The starting design is a 72-residue minibinder modelled against a DUF86 domain-containing protein from Pseudomonadota.

Target: MNTNQLSDRARFLATLRIVAKESAHLEWSQQRLFSQPITPAWVEALDTHPELAERLEAFVSRYGRLQDTIADKLLPRWLRALAERPGSQIEVLNRAEQLGVLEDVSQWLEARQLRNTLIHEYMEDSATFAENIQLAEQYSHLLLATYQRIHNDAATRLNIAPHELPEHTGYPQHDRP

Starting design: MSLLRLKFKLIQKGDVRGLQVTDKDGKFLFEVEFDANSPDPPVKVKIVFKSKEFDKIFQDFLDMFYDLFFKR

A model of the two together, with the target as the first chain:
């Protein structure tokens, strides 16, 4: 164990704590947004119900932020903590799949493409937009599961003690109006 | 089905890298590839489908493609 490995481990852990908070934020937005069925009528109501539009925007923003932090920072830093040199983002994703923390690179790319279409969906028909929002719920689970696998991998492959890992208790659940 | 439900397959053949894109039913839509052994390689594109929605989707895909293969 050398000084570079200790530094890489510390940077990985700092990033893991950031991702734990981002995961909790996404979970909160997900619960609020999907507490009601997302139908074409719900989509049509967005123009006259800014509180619903704000819930959707928060969910999409937090979905994108979590995915980007995992791909751009957490996964490369995790590989460096394992004494591997991360390559391009696609090489990092492929390696994460090989090591078992990413279930399927193809599904990760589907999740990435979908968020771009959600940003522009105000110009599509309500049924298609509702289907895309429902699909984003499914992919949010993929993002959260990836964080959980990396968290578990840190305990096993990196031998990080449980008290050094985020507890991922997140923000307390609150009843909302 | 909808163009918004895309499937991706990695292209890895020798030094050639890229992505092939289909709809959910496996119908070929487009692909982008390049020679990974060349510095600053041009990308090669094959498209067999186009609509108004396609142009926007394809531009967003190209941004993602450059992030995946060229940005570090």
């Amino acid at each position: 164990m050398n000084t570079n490995q200790l530094s890489d481990r510390a940077r990985f852990l700092a990033t893991l704590r950031i991702v734990a908070k981002e995961s909790a934020h996404l979970e909160w937005s997900q619960q609020r947004l999907f507490s009601q069925p997302i139908t074409p009528a719900w989509v049509e109501a967005l123009d006259t119900h800014p509180e619903l539009a704000e819930r959707l925007e928060a969910f999409v923003s937090r979905y994108g932020r979590l995915q980007d932090t995992i791909a751009d920072k957490l996964l490369p830093r995790w590989l460096r903590a394992l004494a591997e040199r991360p390559g391009s983002q696609i090489e990092v994703l492929n390696r994460a799949e090989q090591l078992g923390v990413l279930e399927d690179v193809s599904q990760w790319l589907e999740a990435r493409q979908l968020r771009n279409t959600l940003i522009h969906e105000y110009m599509e028909d309500s049924a298609t937009f509702a289907e895309n929002i429902q699909l984003a719920e499914q992919y949010s689970h993929l993002l959260l599961a990836t964080y959980q696998r990396i968290h578990n991998d840190a305990a096993t492959r990196l031998n990080i003690a449980p008290h050094e890992l985020p507890e991922h208790t997140g923000y307390p659940q609150h009843d909302r109006p | 089905m909808s163009l918004l439900r895309l499937k991706f397959k990695l292209i890895q053949k020798g030094d050639v890298r890229g992505l092939q894109v289909t709809d959910k039913d496996g119908k070929f839509l487009f692909e982008v590839e390049f020679d990974a052994n060349s510095p600053d390689p041009p990308v090669k594109v094959k498209i067999v489908f186009k609509s108004k929605e396609f142009d926007k989707i394809f531009q967003d895909f190209l941004d993602m493609f450059y992030d995946l293969f060229f940005k570090r």

All structures and outcomes here are computed predictions, and real binding may differ.

The binder lies across a largely helical surface. On its first strand, Lys7 forms a salt bridge with target Glu110, while Phe8 rests against target Leu109, Glu110 and Gln113. Its helix runs past target His120, Asn116 and Arg112, bringing binder Leu68 and Phe69 to target Ile90. Every edit is to the binder, and residues numbered above 72 belong to the target.

## Step 1: Hydrophobic exchanges

What follows from phenylalanine in place of Leu6, isoleucine in place of Phe8, valine in place of Ile57 and threonine in place of Phe69?

The variant greatly underperforms the start in silico and is dropped. It has no reliable placement on the target. Losing the rings that met target Leu109 and Ile90 may matter, but the edits cannot be separated.

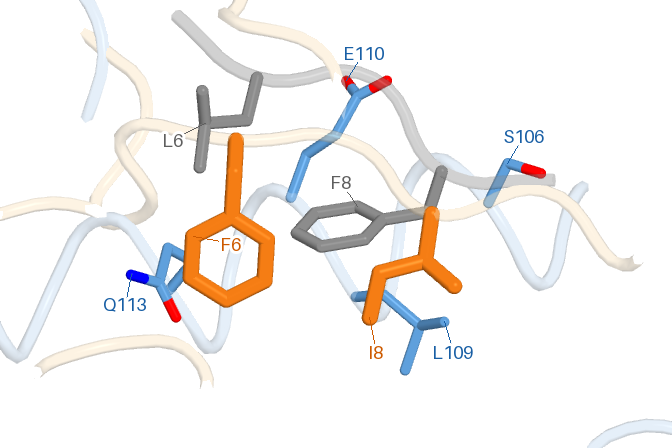
Isoleucine in place of Phe8 and phenylalanine in place of Leu6, overlaid on the earlier pose, with old side chains gray, new ones orange and target Leu109, Glu110 and Gln113 blue. Each close-up shows one of several predicted models, with close polar atoms joined by dashes; some don't hold up in repeat predictions, and the text doesn't count them.

## Step 2: The C-terminus

How do tyrosine in place of Phe69 and asparagine in place of Arg72 fare?

Together they outperform the start in silico, giving the new working design. Tyrosine still covers target Ile90, and asparagine keeps the hydrogen bond to the Gly87 backbone. Arg72 sat near target Arg85, so relief of charge repulsion is a plausible reason.

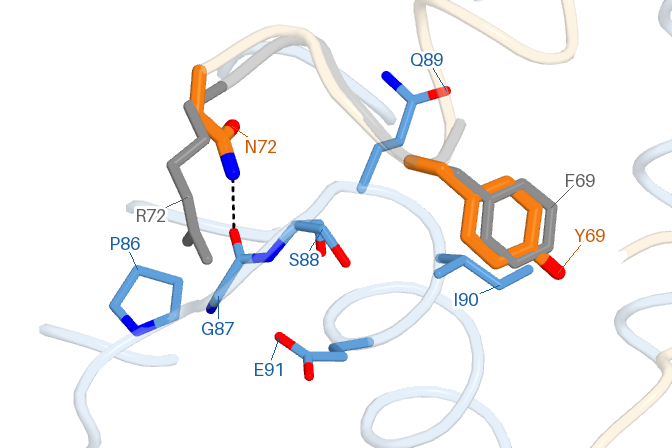
Asparagine in place of Arg72 and tyrosine in place of Phe69, beside target Gly87 and Ile90.

## Step 3: Strand, helix and tail

What about tyrosine in place of Phe8, alanine in place of Leu10, isoleucine in place of Asp60 and valine in place of Asn72?

This set underperforms heavily in silico, with no dependable pose. Alanine offers target Ile90 less surface than leucine did, and isoleucine lacks the polar group with which Asp60 hydrogen-bonded to His120 and Tyr122. Either could contribute, as could the other edits.

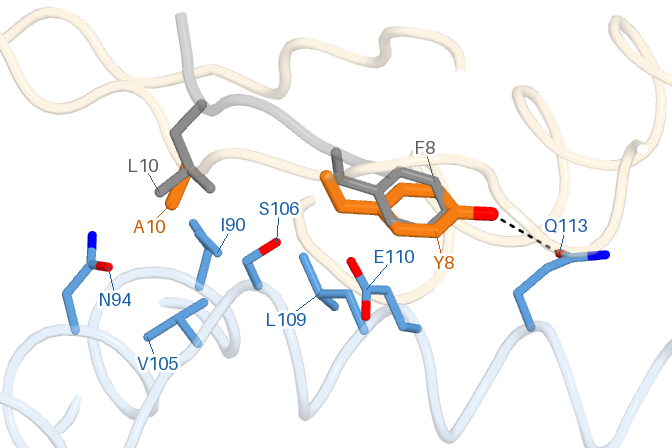
Tyrosine in place of Phe8 and alanine in place of Leu10, near target Ile90, Val105 and Leu109.

## Step 4: Positions 3 and 8

What happens with phenylalanine in place of Leu3 and glutamine in place of Phe8?

In silico, the pair underperforms by a wide margin, and its position on the target is uncertain. Leu3 had no lasting contact, so suspicion falls on putting a polar amide where the Phe8 ring lay against target Leu109.

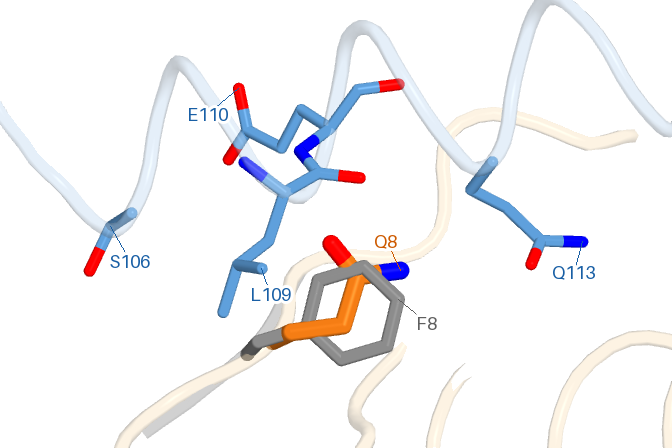
Glutamine in place of Phe8, with target Ser106, Leu109, Glu110 and Gln113.

## Step 5: The N-terminal loop

What do asparagine in place of Ser2 and glycine in place of Leu4 do?

They outperform the working design in silico, and both are kept. Neither old residue held a steady contact in that design. Asn2 now lies against target Thr128 and hydrogen-bonds to Glu131 and Asn132, while Gly4 only grazes the surface. Binder Arg5 gains a salt bridge to Glu131, and binder Leu3 reaches Gln113 and Tyr122. Glycine's flexibility may let the loop settle.

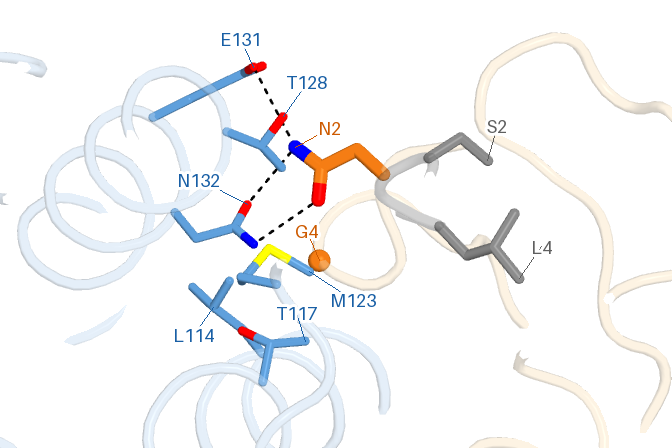
Glycine in place of Leu4 and asparagine in place of Ser2 near target Thr128, Glu131 and Asn132, with the old binder overlaid on the new pose.

## Step 6: Two phenylalanines

How does the design respond to proline in place of Phe28 and methionine in place of Phe61?

It underperforms in silico, so neither edit stays. Neither ring consistently touched the target. Met61 reaches target Gln113, but binder Asn2 loses its bond to Glu131, and binder Leu10 and Leu19 slip off Val105 and Leu109. The rings may support the binder's own fold.

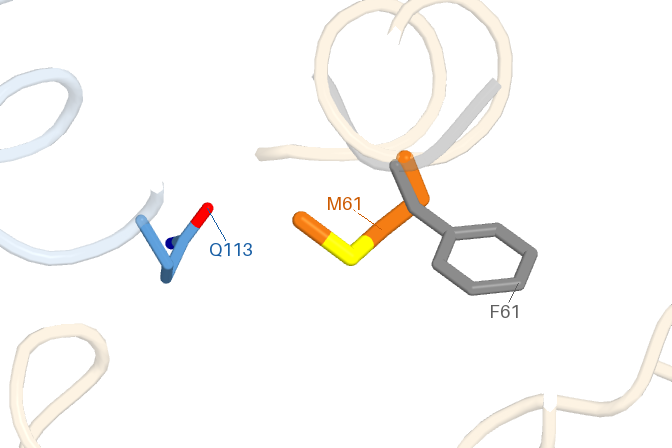
Methionine in place of Phe61, beside target Gln113.

## Step 7: Charge and branching

What comes of threonine in place of Glu33, serine in place of Asn37, lysine in place of Glu53 and isoleucine in place of Leu68?

The combination outperforms in silico and becomes the working design. Lys53 forms a salt bridge with target Glu124, where glutamate made no stable contact, and this charge match may help. Ile68 keeps the backbone hydrogen bonds to Gln89 and Ile90 but no longer packs against Ile90. Positions 33 and 37 stay out of contact. Elsewhere, binder Lys56 picks up His120, while Leu3 and Leu6 lose contacts with Gln113.

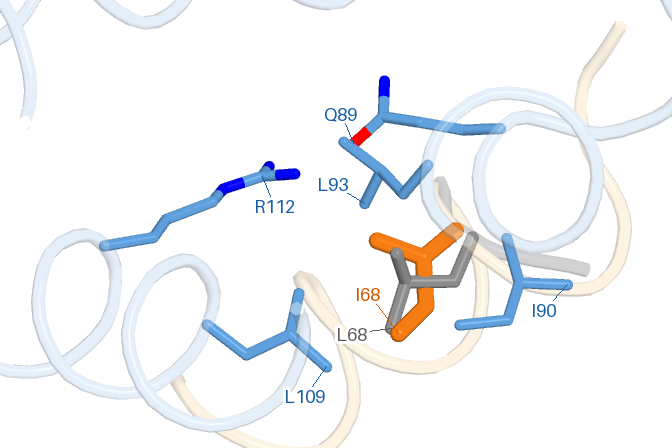
Isoleucine in place of Leu68, among target Gln89, Ile90 and Leu109.

## Step 8: Along the helix

Where do phenylalanine in place of Ile57 and leucine in place of Ile68 lead?

The result is about level in silico, and the working design stands. Phe57 keeps target Tyr122 and adds Gln113, and Leu68 regains packing against Ile90, yet the extra contacts bring no evident benefit.

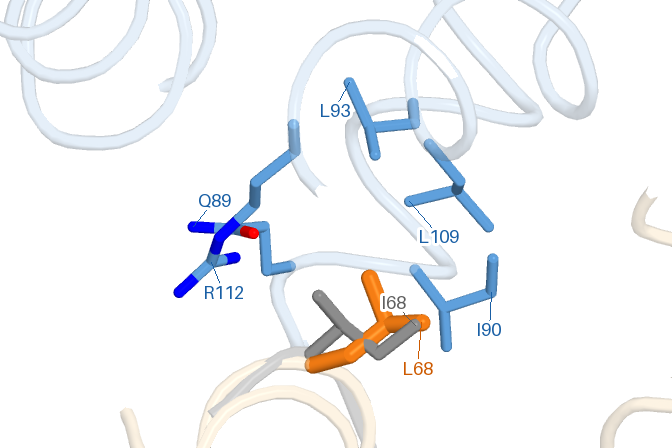
Leucine in place of Ile68, among target Gln89, Ile90 and Leu109.

## Step 9: Added polar groups

What is the effect of tyrosine in place of both Phe8 and Ile57, glutamine in place of Met64 and lysine in place of Tyr69?

The variant underperforms severely in silico, and no trustworthy complex emerges. The old side chains leaned on target Leu109, Tyr122, Arg112 and Ile90, respectively. Making them all more polar probably raises the cost of burying them.

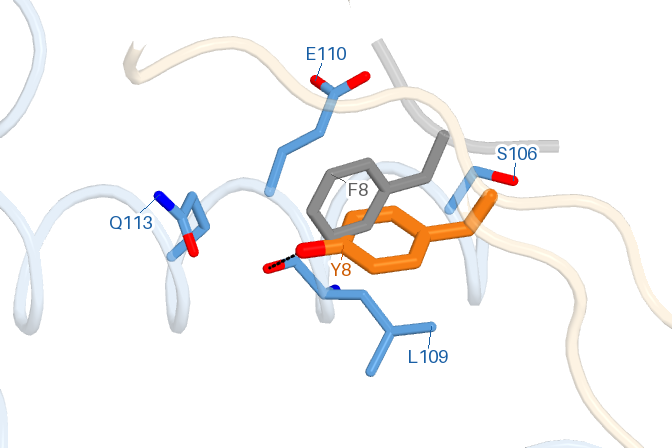
Tyrosine in place of Phe8, facing target Leu109, Glu110 and Gln113.

## Step 10: Positions 22 and 57

How does a variant with serine in place of Thr22 and phenylalanine in place of Ile57 compare?

It roughly matches the working design in silico and is not adopted. Position 22 remains out of contact. Phe57 and binder Met64 gain target Gln113, but the salt bridges from binder Lys53 to Glu124 and binder Asp67 to Arg112 disappear. Gains and losses may cancel.

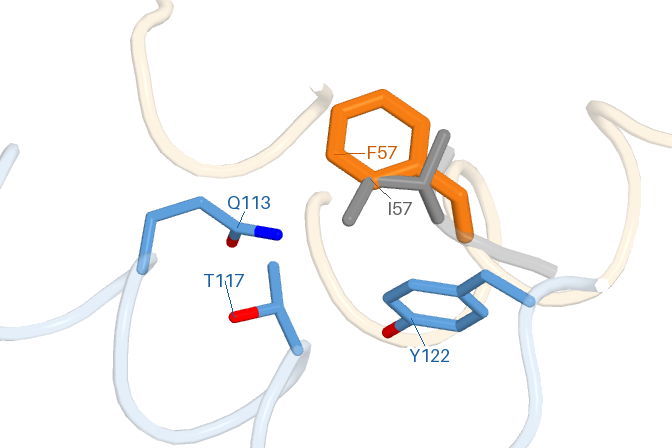
Phenylalanine in place of Ile57, near target Gln113, Thr117 and Tyr122.

## Step 11: Two reversions

What happens on restoring serine in place of Asn2 and leucine in place of Ile68?

The reverted design underperforms in silico. Ser2 merely brushes target Asn132, giving up asparagine's hydrogen bonds, and binder Arg5 and Asp67 lose their salt bridges. Leu68 again adds packing on Ile90 and was tolerated in step 8, so the shorter side chain at position 2 is the likelier cause.

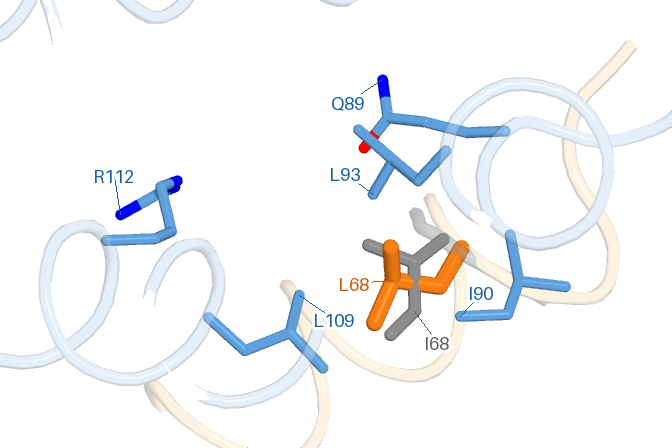
Leucine in place of Ile68, with target Gln89, Ile90, Leu109 and Arg112.

## Step 12: Loop, strand and helix

What results from glutamate in place of Leu3, leucine in place of both Phe8 and Lys9, and tyrosine in place of Phe61?

These edits underperform in silico and are set aside. Leu8 holds target Leu109 and Glu110 but loses Gln113 and the backbone hydrogen bond to Ser106. Tyr61 now touches Gln113, positions 3 and 9 lose their faint contacts, and binder Asn2 lets go of Thr128, Glu131 and Asn132. Either the strand or the loop could account for the decline.

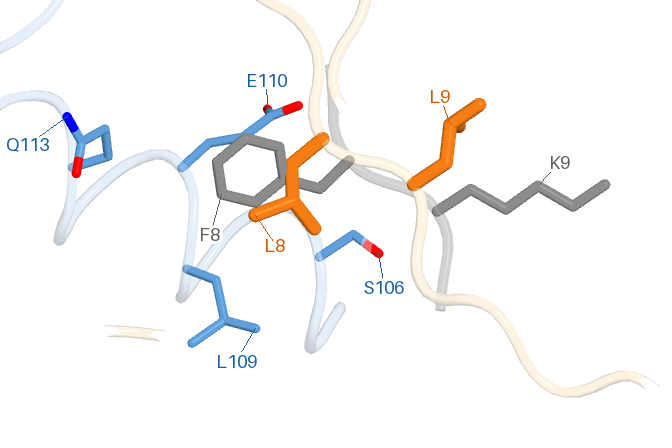
Leucine in place of both Phe8 and Lys9, by target Ser106, Leu109 and Glu110.

## Step 13: Shifting charges

How do lysine in place of Asn2, arginine in place of Lys9, asparagine in place of Asp60 and phenylalanine in place of Tyr69 perform?

In silico they underperform sharply. Lys2 keeps none of asparagine's contacts. Asn60 loses aspartate's hydrogen bond to target Tyr122 and only skims His120, while binder Lys56 and Ile57 come away from the same patch. Contacts at positions 9 and 69 are unchanged, which suggests that positions 2 and 60 matter more.

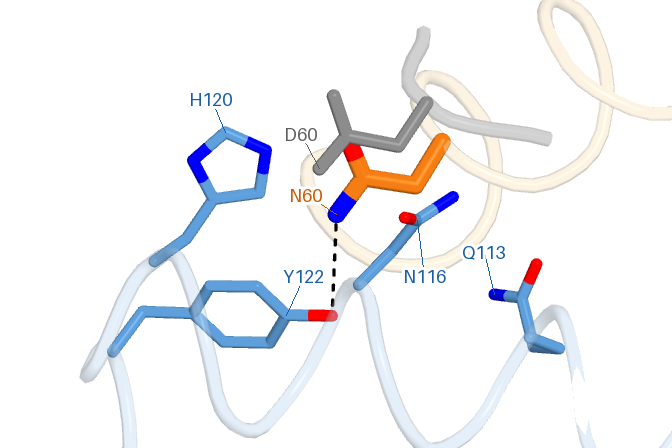
Asparagine in place of Asp60, near target Asn116, His120 and Tyr122.

## Step 14: Positions 57 and 69

What about valine in place of Ile57 with arginine in place of Tyr69?

This pair greatly underperforms in silico and cannot be placed with confidence. Valine has less reach toward target Tyr122, and arginine puts a charge where a ring covered nonpolar Ile90. Both are plausible costs, though neither is isolated.

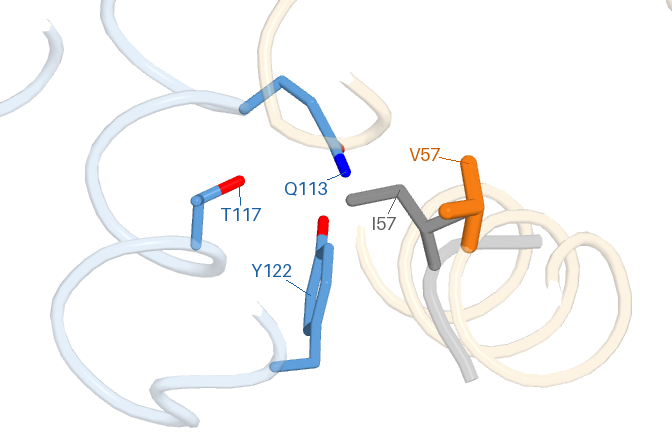
Valine in place of Ile57, near target Gln113, Thr117 and Tyr122.

## Step 15: Both ends of the chain

What follows from methionine in place of Asn2, aspartate in place of Leu6, valine in place of Lys9 and leucine in place of Asn72?

The variant underperforms by a long way in silico, leaving its pose unresolved. Methionine cannot reproduce the hydrogen bonds of Asn2, and leucine may forfeit the bond from Asn72 to the target Ser88 backbone. Aspartate could also repel target Glu110, which Leu6 lightly touched.

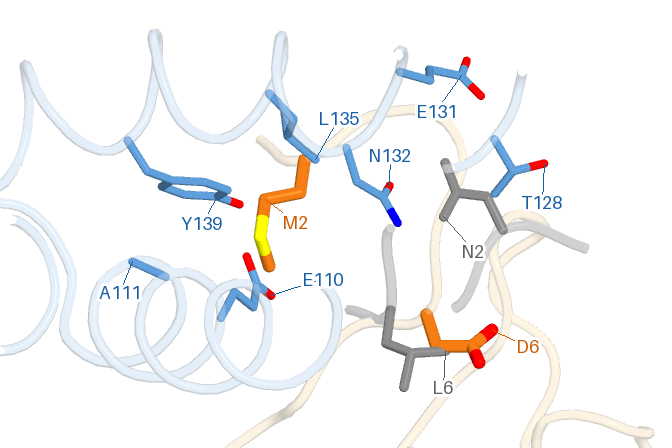
Methionine in place of Asn2 and aspartate in place of Leu6, overlaid on the earlier pose near target Glu110, Glu131 and Asn132.

## Step 16: Strand and helix together

What is the outcome with isoleucine in place of Phe8, proline in place of Phe61, glutamine in place of Ile68 and alanine in place of Tyr69?

It underperforms drastically in silico, with no credible pose, and the working design is retained. The edits alter the packing against target Leu109 and Ile90 at once, and proline may distort the binder's helix, so no single cause can be assigned.

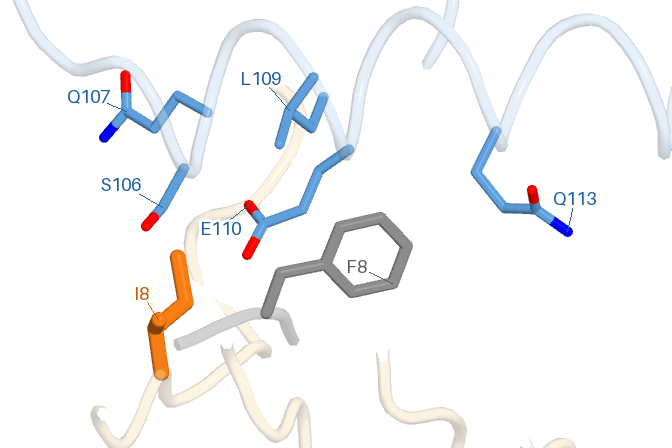
Isoleucine in place of Phe8, overlaid on the earlier pose beside target Ser106, Leu109 and Gln113.

## What the predictions favor

The best design is the one from step 7, which far outperforms the start in silico and has a confidently predicted interface. It carries Asn2, Gly4, Thr33, Ser37, Lys53, Ile68, Tyr69 and Asn72.

Final design: MNLGRLKFKLIQKGDVRGLQVTDKDGKFLFEVTFDASSPDPPVKVKIVFKSKKFDKIFQDFLDMFYDIYFKN

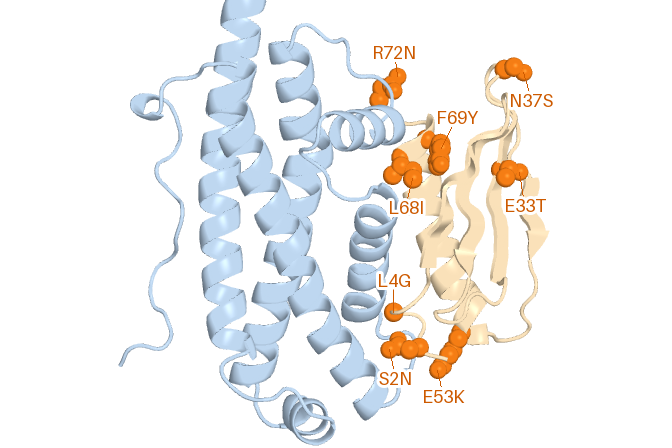
The final complex, with the target pale blue, the binder pale orange and side chains that differ from the start as orange spheres.

The predictions favor a hydrophobic center over target Ile90 and Leu109, built from binder Phe8, Leu10 and Leu19, isoleucine or leucine at 68, and an aromatic ring at 69. Backbone hydrogen bonds from positions 8 and 68 accompany that packing. At 57, either isoleucine or phenylalanine suits target Tyr122.

Around this center they favor matched polar groups: Asn2 for target Glu131 and Asn132, with glycine at 4; Asp60 for His120 and Tyr122; and a neutral hydrogen-bonding residue at 72. Binder Arg5, Lys7, Lys53 and Asp67 complement the charges of target Glu131, Glu110, Glu124 and Arg112, respectively.

They disfavor replacing Phe8, Asn2 or Asp60, and putting small or charged residues at 69. Variants that alter Phe61 also underperform, although it makes no steady target contact. Because every step combines edits, these preferences are inferences from recurring patterns.